# Mutating a minibinder against the aldolase RhmA

The target is 2-keto-3-deoxy-L-rhamnonate aldolase RhmA from Bacillota.

Target sequence: MYDLSFSETSSVPAMKNELKEKSLSGSKTLGTFLEMGGAGTVECLSRGGFDYLIIDTEHGPFSVETAADCIRVAEYGGITPLVRICEITRSSVLRMLDVGAKGLVVPNIHTVDQVKELVRLAKFAPLGQRGFCPTRVSCWGEDSWAADANSYTKRCNYETLILPQCETAQAYENIDEILAVEGVDGIFVGPCDLSIALGVPFEFDSPKLKDAILHILDACKRANKLSFIFAGSPEAAREWFSLGFDSVTYSLDASIFVKACRKAVSECKNL

Starting binder sequence: SSEEEEERLNQPPTEEELQEYIEELMRDYGISEEDAELMVNHTAKNSKNLKRFKSNLEQNLDYFIMTGDREKFFDILRQ

The two are predicted to dock like this:
Amino acid sequence: MYDLSFSETSSVPAMKNELKEKSLSGSKTLGTFLEMGGAGTVECLSRGGFDYLIIDTEHGPFSVETAADCIRVAEYGGITPLVRICEITRSSVLRMLDVGAKGLVVPNIHTVDQVKELVRLAKFAPLGQRGFCPTRVSCWGEDSWAADANSYTKRCNYETLILPQCETAQAYENIDEILAVEGVDGIFVGPCDLSIALGVPFEFDSPKLKDAILHILDACKRANKLSFIFAGSPEAAREWFSLGFDSVTYSLDASIFVKACRKAVSECKNL
Amino acid sequence: SSEEEEERLNQPPTEEELQEYIEELMRDYGISEEDAELMVNHTAKNSKNLKRFKSNLEQNLDYFIMTGDREKFFDILRQ
């Protein structure tokens, strides 16, 4: 008897980080920010072909509970859910990881000590001091891969991506030390904020900004760690991929949606 | 033609093109004429040709939307 129910497709390993796996295999990945949200938006983004999304608790309207809902839908849709936290605190870090974030994007980094604190909060012993509890990550302790606490914490430490942003002058100056922190998986470059920090605000073609971005990319390569960068246009995204970035985060859900709406209106009215 | 369009993209934006973008920003984003001029002119000054201008304006608009603080964005452009 053939059964179309969930025997082969109903279990997605909650812990596996497909974005990390793709990145380590040398595949270029494309993601976007989730700023306006909603489960339906996540479903649409996954059908659109993005490899990951970043649930933005810095600028977006997400509580822990709404982030958990978006994460659950992302897992169902096969798109990797990352979270941008708003600050390095136990509450911001622990609660997002415990609801299933596969990694953290962390803004406003200035010092190596902030990054060490981030790792301490985000990783289990021996890398850090993250507190243990059976949560949805292990299907409330029911998943067999999570039955042994040492195996569970070791697996979580491996799968969880930690991506401090480089967007301040201090983070830029300290980039090699930041990349040297055990438990950091890569750098997320914010070109707009970096341009402000470097005194060339919004001058995206400035040699000063471009040289800084290339320096960060080179630092990531020397450290054998991942390089992520934001792109506010498709041309910028293509440029970053051609220069060798591992991943581009293109735009945000709201901008993509509004552009699609404008295109539809223009075409329907023959404008 | 496609070749003619590619050649146009390699030249700086014309005054007429800049005015069209200013009007688009006002219409589509509810930005005042003064602020739209500021964004468009700053982008044009810092872009080598029309192709780069379009990309850079799109990036500025994306940040403008994401920031949520319109006044801060334009204050930065003014210095």

Every structure and outcome described here comes from computation, and none from experimental measurement.

## Around the target's Phe202 loop

Problem: Binder Ile76, in helix 5, rests against target Ile196, Pro201 and Phe202. How does Ile76Leu fare?

Solution: The mutant scores above the start and becomes the working design. Leu76 keeps target Ile196 and Phe202. Binder Lys51 gains a salt bridge to target Glu235 and binder Met66 reaches target Glu35, while binder Tyr63 loses its hydrogen bond to target Asp193. Leucine's branching may suit this hydrophobic patch better.

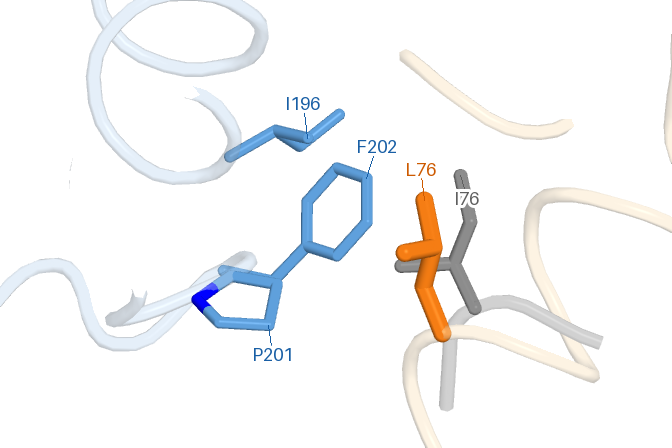
Ile76Leu, with the old side chain gray, the new one orange, and target Ile196, Pro201 and Phe202 blue. Dashes in these pictures mark polar contacts in a single prediction; the text goes by what most predictions agree on, which may be fewer bonds.

Problem: Binder Asn46, in helix 3, lies against target Glu203. What does Asn46Ile do?

Solution: It scores far below the working design and is dropped. Ile46 still meets target Glu203; binder Tyr63 regains its hydrogen bond, and binder Met66 leaves target Glu35. A hydrocarbon is probably a poorer neighbor for a carboxylate than a polar amide is.

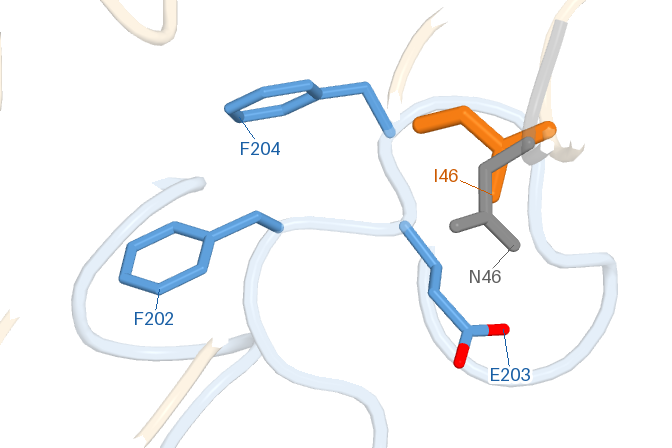
Asn46Ile beside target Phe202, Glu203 and Phe204.

Problem: Binder Leu25, in helix 2, has no lasting contact with the target. What follows from Leu25Ala?

Solution: The two designs score about level, so leucine stays. Ala25 is also off the interface, and binder Arg52 comes near the like-charged target Lys210 without evident cost.

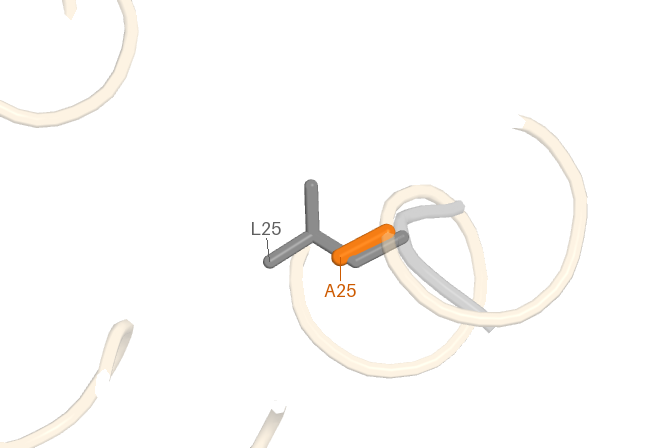
Leu25Ala, with no target residue near enough to draw.

Problem: Binder Arg52, in helix 4, forms salt bridges with target Asp205 and Glu239. Where does Arg52Thr land?

Solution: This mutant scores below the working design, which keeps arginine. Thr52 only grazes target Asp205, and binder Lys51 and Met66 lose their respective salt bridge to target Glu235 and contact with target Glu35. A short, neutral side chain presumably cannot engage this acidic patch.

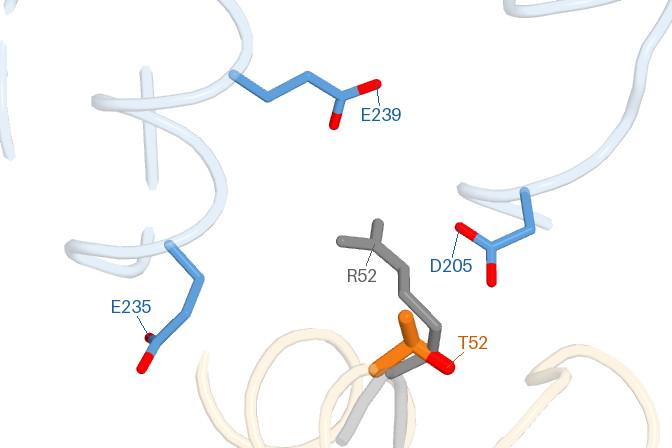
Arg52Thr with target Asp205, Glu235 and Glu239.

Problem: Binder Ser47, in a loop, just brushes target Asp205. What happens with Ser47Phe?

Solution: It scores far below the working design and is discarded. Phe47 makes similarly faint contact. At target Glu203, binder Lys45 gains packing and a salt bridge, while binder Asn46 trades packing for a hydrogen bond. These contacts do not explain so large a drop, though the bulky ring might strain the loop.

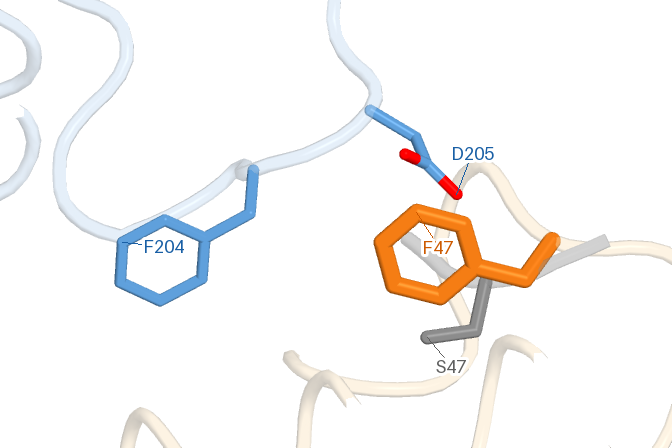
Ser47Phe near target Phe204 and Asp205.

## Binder helix 4 and the residues just beyond it

Problem: Binder Thr67, in the loop after helix 4, has no regular target partner. Does Thr67Ala matter?

Solution: The mutant scores about the same, and threonine is retained. Ala67 finds no partner either, which likely explains the result.

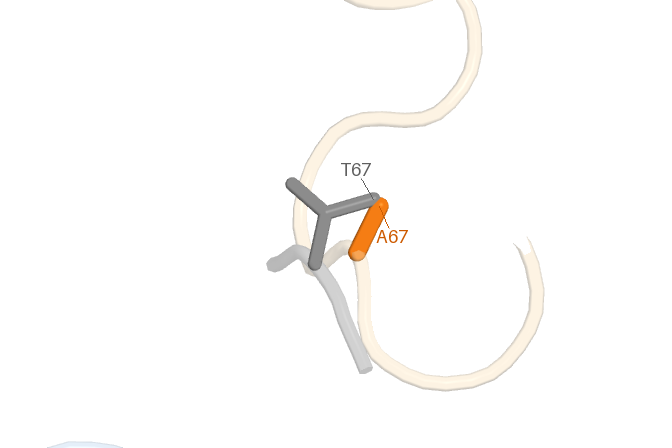
Thr67Ala, with no target residue in drawing range.

Problem: In binder helix 4, Asn60 grazes target Phe202 and Phe204, while binder Asp62 lies against target Gly232 and Ser251 and hydrogen-bonds to Ser251 and Ser255. Binder Arg70, in helix 5, has no steady partner. How do Asn60Ile, Asp62Thr and Arg70His fare together?

Solution: The mutant scores above the working design, and all three are carried forward. Ile60 packs against both phenylalanines. Thr62 gives up the serines to meet target Phe230 and Gly232, hydrogen-bonding to the glycine's backbone. His70 stays out of contact. Binder Gln59 reaches target Ala236 and binder Tyr63 recovers its hydrogen bond, while the earlier gains by binder Lys51 and Met66 lapse. Better coverage of nonpolar surface is a plausible cause, but no single mutation can be credited.

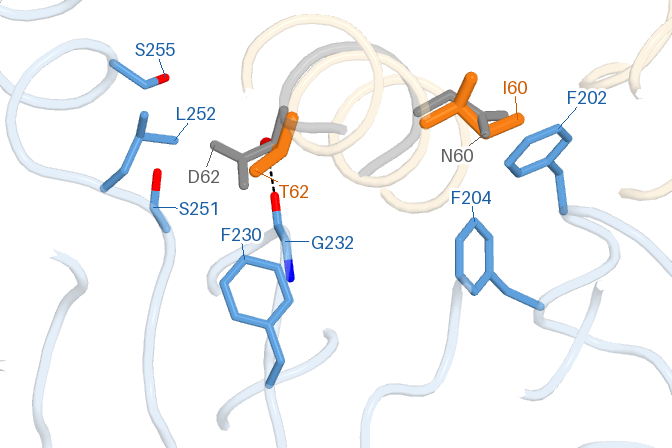
Asp62Thr and Asn60Ile among target Phe202, Phe204, Phe230, Gly232, Ser251 and Ser255.

Problem: Binder Ile65, in helix 4, skims target Leu252 and Ser255. What does Ile65Thr change?

Solution: It scores on a par with the working design and is not adopted. Thr65 hydrogen-bonds to target Ser255, while binder Met66 loses target Phe33. The gain and loss may offset each other.

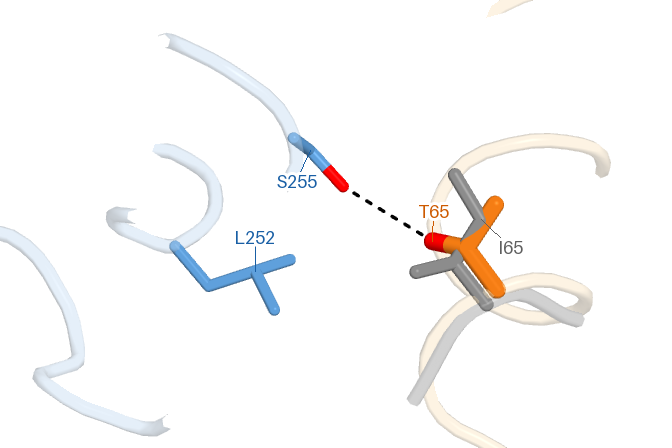
Ile65Thr beside target Leu252 and Ser255.

Problem: Binder Arg52 now forms a salt bridge with target Asp205. Binder Tyr63, also in helix 4, contacts target Cys192 and Phe202 and hydrogen-bonds to Asp193, and binder Ile65 skims target Leu252 and Ser255. What comes of Arg52Gly, Tyr63Trp and Ile65Val?

Solution: Together they score below the working design, and none is kept. Gly52 has no stable contact, Trp63 retains the packing without the hydrogen bond, and Val65 brushes only target Ser255. Losing arginine's charge would fit the Arg52Thr result, and glycine tends to destabilize helices, but the other mutations may contribute.

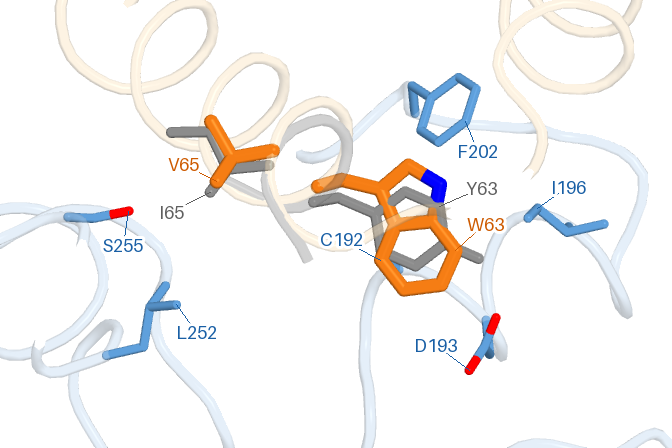
Tyr63Trp and Ile65Val with target Cys192, Asp193, Phe202, Leu252 and Ser255.

Problem: Along helix 4, binder Asn56 meets target Phe204 and hydrogen-bonds to Asp205. Binder Glu58 meets target Ser233 and forms a salt bridge with Lys259, while binder Ile65 lightly touches target Leu252 and Ser255. How do Asn56Tyr, Glu58Thr and Ile65Ser fare?

Solution: The combination scores below the working design and is set aside. Tyr56 keeps both partners and the hydrogen bond, and Ser65 remains marginal. Thr58 holds target Ser233 but loses Lys259. That missing salt bridge is a likely cause, although it is not tested alone.

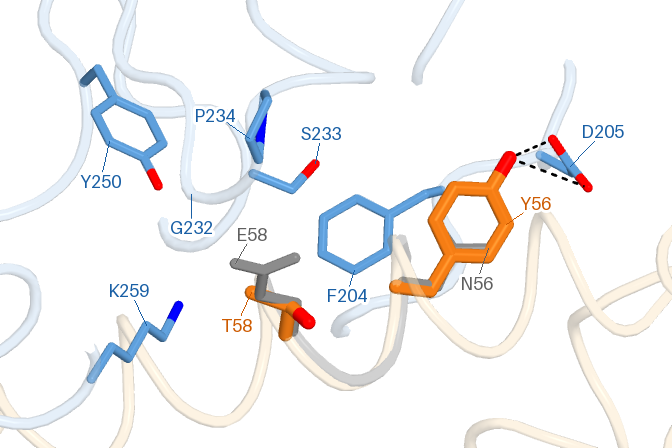
Glu58Thr and Asn56Tyr with target Phe204, Asp205, Ser233 and Lys259.

## Binder helices 3 and 5

Problem: Binder Glu34, in helix 3, makes no sustained target contact. What is the effect of Glu34Asp?

Solution: The designs score roughly alike, so glutamate remains. Asp34 keeps the charge and also lacks a partner, so the target probably sees little difference.

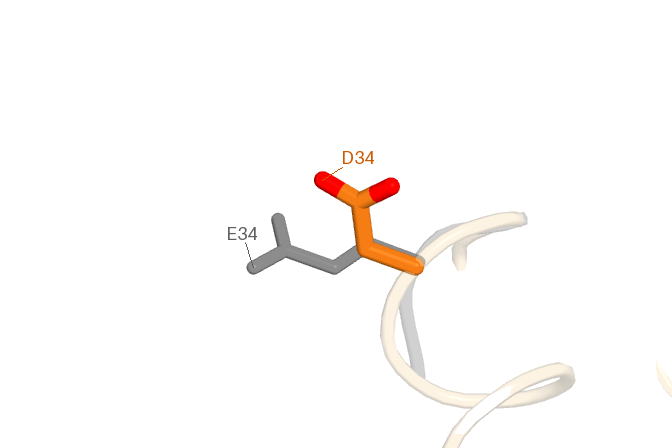
Glu34Asp, with no target residue close enough to show.

Problem: Binder Leu38, also in helix 3, has no consistent target partner. How about Leu38Val?

Solution: It scores about even with the working design and is left out. Val38 stays clear of the target, and the binder appears to tolerate the smaller side chain.

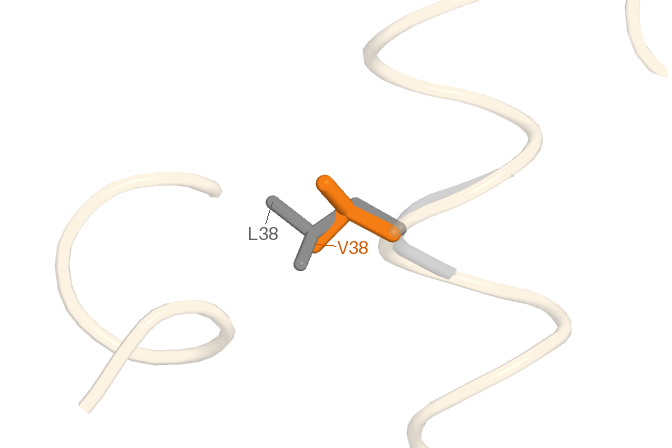
Leu38Val, with no target residue near enough to appear.

Problem: Binder Phe73, in helix 5, sits against target Phe202. What does Phe73Leu do?

Solution: Scoring above the working design, this mutant replaces it. Leu73 still contacts target Phe202, and binder Ile65 settles against target Leu252. Binder Asp28 loses a salt bridge to target Arg262, and binder Tyr63 its hydrogen bond to target Asp193. The smaller side chain may let the binder seat better, though the contacts give no clear explanation.

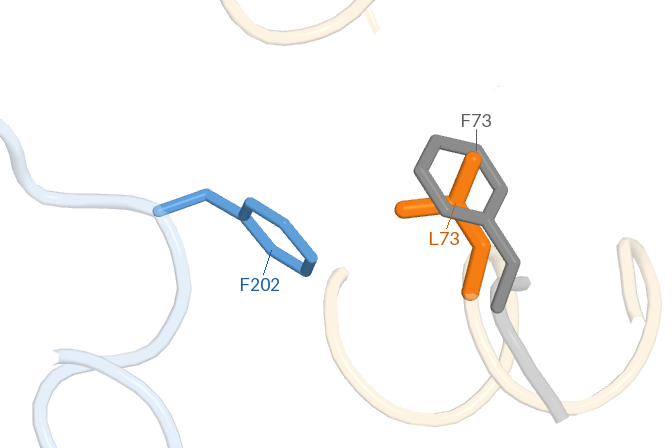
Phe73Leu against target Phe202.

## Along binder helix 4 and the loop before it

Problem: Binder Ile65 now packs against target Leu252. How does Ile65Thr fare in this setting?

Solution: Again it scores about level, and isoleucine stays. Thr65 only grazes target Leu252 and Ser255, and binder Lys51 loses its packing against target Glu235. Close contact at position 65 seems dispensable.

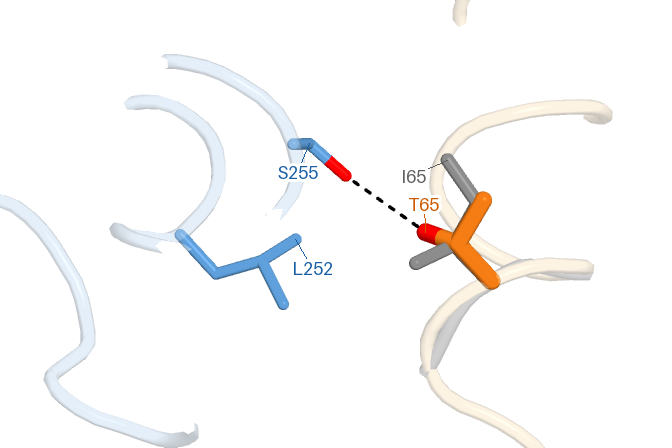
Ile65Thr near target Leu252 and Ser255.

Problem: Binder Ser47 brushes target Asp205, binder Arg52 now forms salt bridges with target Asp205, Glu235 and Glu239, and binder Gln59 lies against target Phe204, Gly232 and Ala236. What follows from Ser47Ala, Arg52Val and Gln59Met?

Solution: The mutant scores below the working design and is dropped. Ala47 loses contact, Val52 forms no salt bridges, and Met59 exchanges target Ala236 for Pro191. Binder Thr62 loses its hydrogen bond and binder Ser55 its packing against target Glu235, while binder Tyr63 regains its bond. Removing arginine is again a likely cause, though not an isolated one.

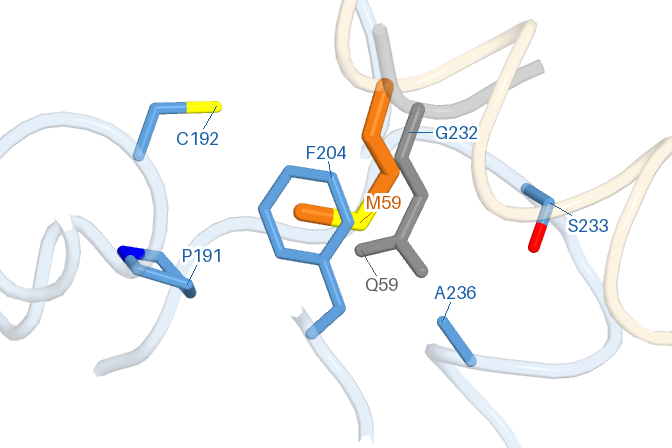
Gln59Met among target Pro191, Phe204, Gly232 and Ala236.

## Binder helices 1 and 2

Problem: Binder Glu24, in helix 2, has no persistent target contact. Where does Glu24Met land?

Solution: It scores much like the working design and is not kept. Met24 gains no partner, and binder Lys51 loses its packing against target Glu235, apparently at little cost.

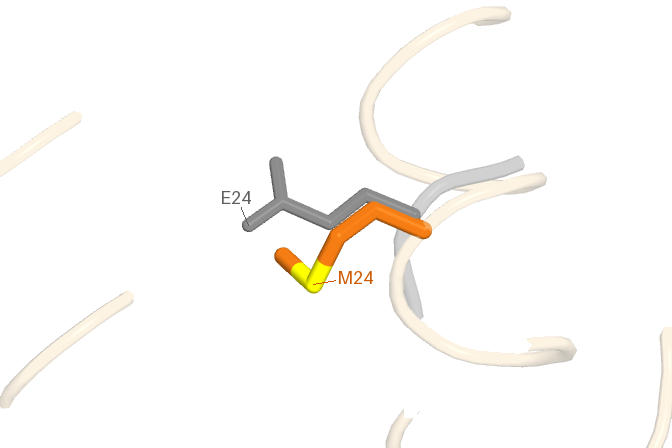
Glu24Met, with no target residue within drawing distance.

Problem: Binder Glu3, in helix 1, does not steadily touch the target. What happens with Glu3Pro?

Solution: The mutant scores about the same, so glutamate stays. Pro3 is also off the interface, and proline probably disturbs little so near the start of a helix.

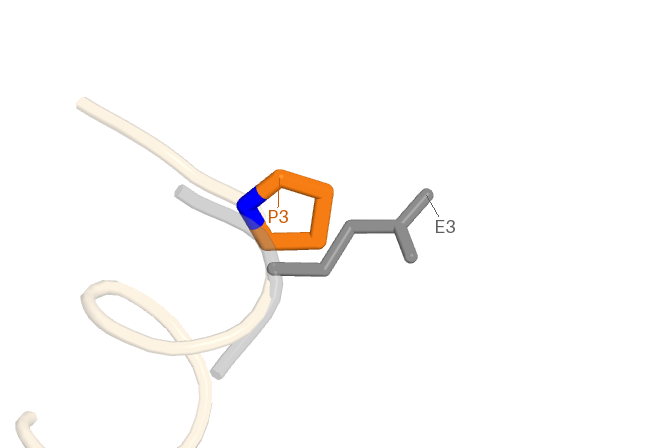
Glu3Pro, with no target residue close enough to include.

## What RhmA wants from a binder

The best design carries Asn60Ile, Asp62Thr, Arg70His, Phe73Leu and Ile76Leu. It scores far above the start, and its interface is predicted with confidence.

Final binder sequence: SSEEEEERLNQPPTEEELQEYIEELMRDYGISEEDAELMVNHTAKNSKNLKRFKSNLEQILTYFIMTGDHEKLFDLLRQ

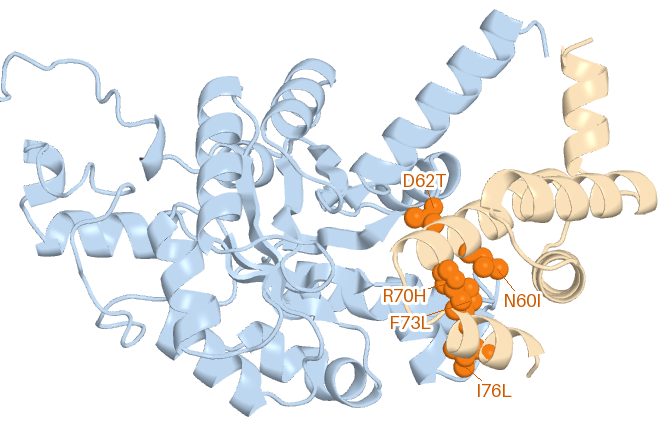
The final complex, with the target pale blue, the binder pale orange and the side chains that differ from the start as orange spheres.

The predictions favor aliphatic side chains around the target's aromatic loop: leucines at binder positions 73, 76 and 77 against target Phe202, and binder Ile60 across target Phe202 and Phe204. Helix 4 carries most of the modelled interface. There, binder Tyr63 covers target Cys192, binder Thr62 meets target Phe230 and Gly232, and binder Met66 reaches target Phe33, Phe230 and Leu252. The evidence for Ile60 and Thr62 comes only from a combined mutant.

Around this core, they favor complementary charge and polarity: binder Arg52 facing target Asp205, Glu235 and Glu239, binder Asn46 beside target Glu203, and probably binder Glu58 opposite target Lys259. They argue against a short, neutral residue at binder position 52, a hydrophobic one such as isoleucine at 46, and a bulky ring at 47. The single mutations tried at binder positions 3, 24, 25, 34, 38, 65 and 67 make little difference to predicted binding.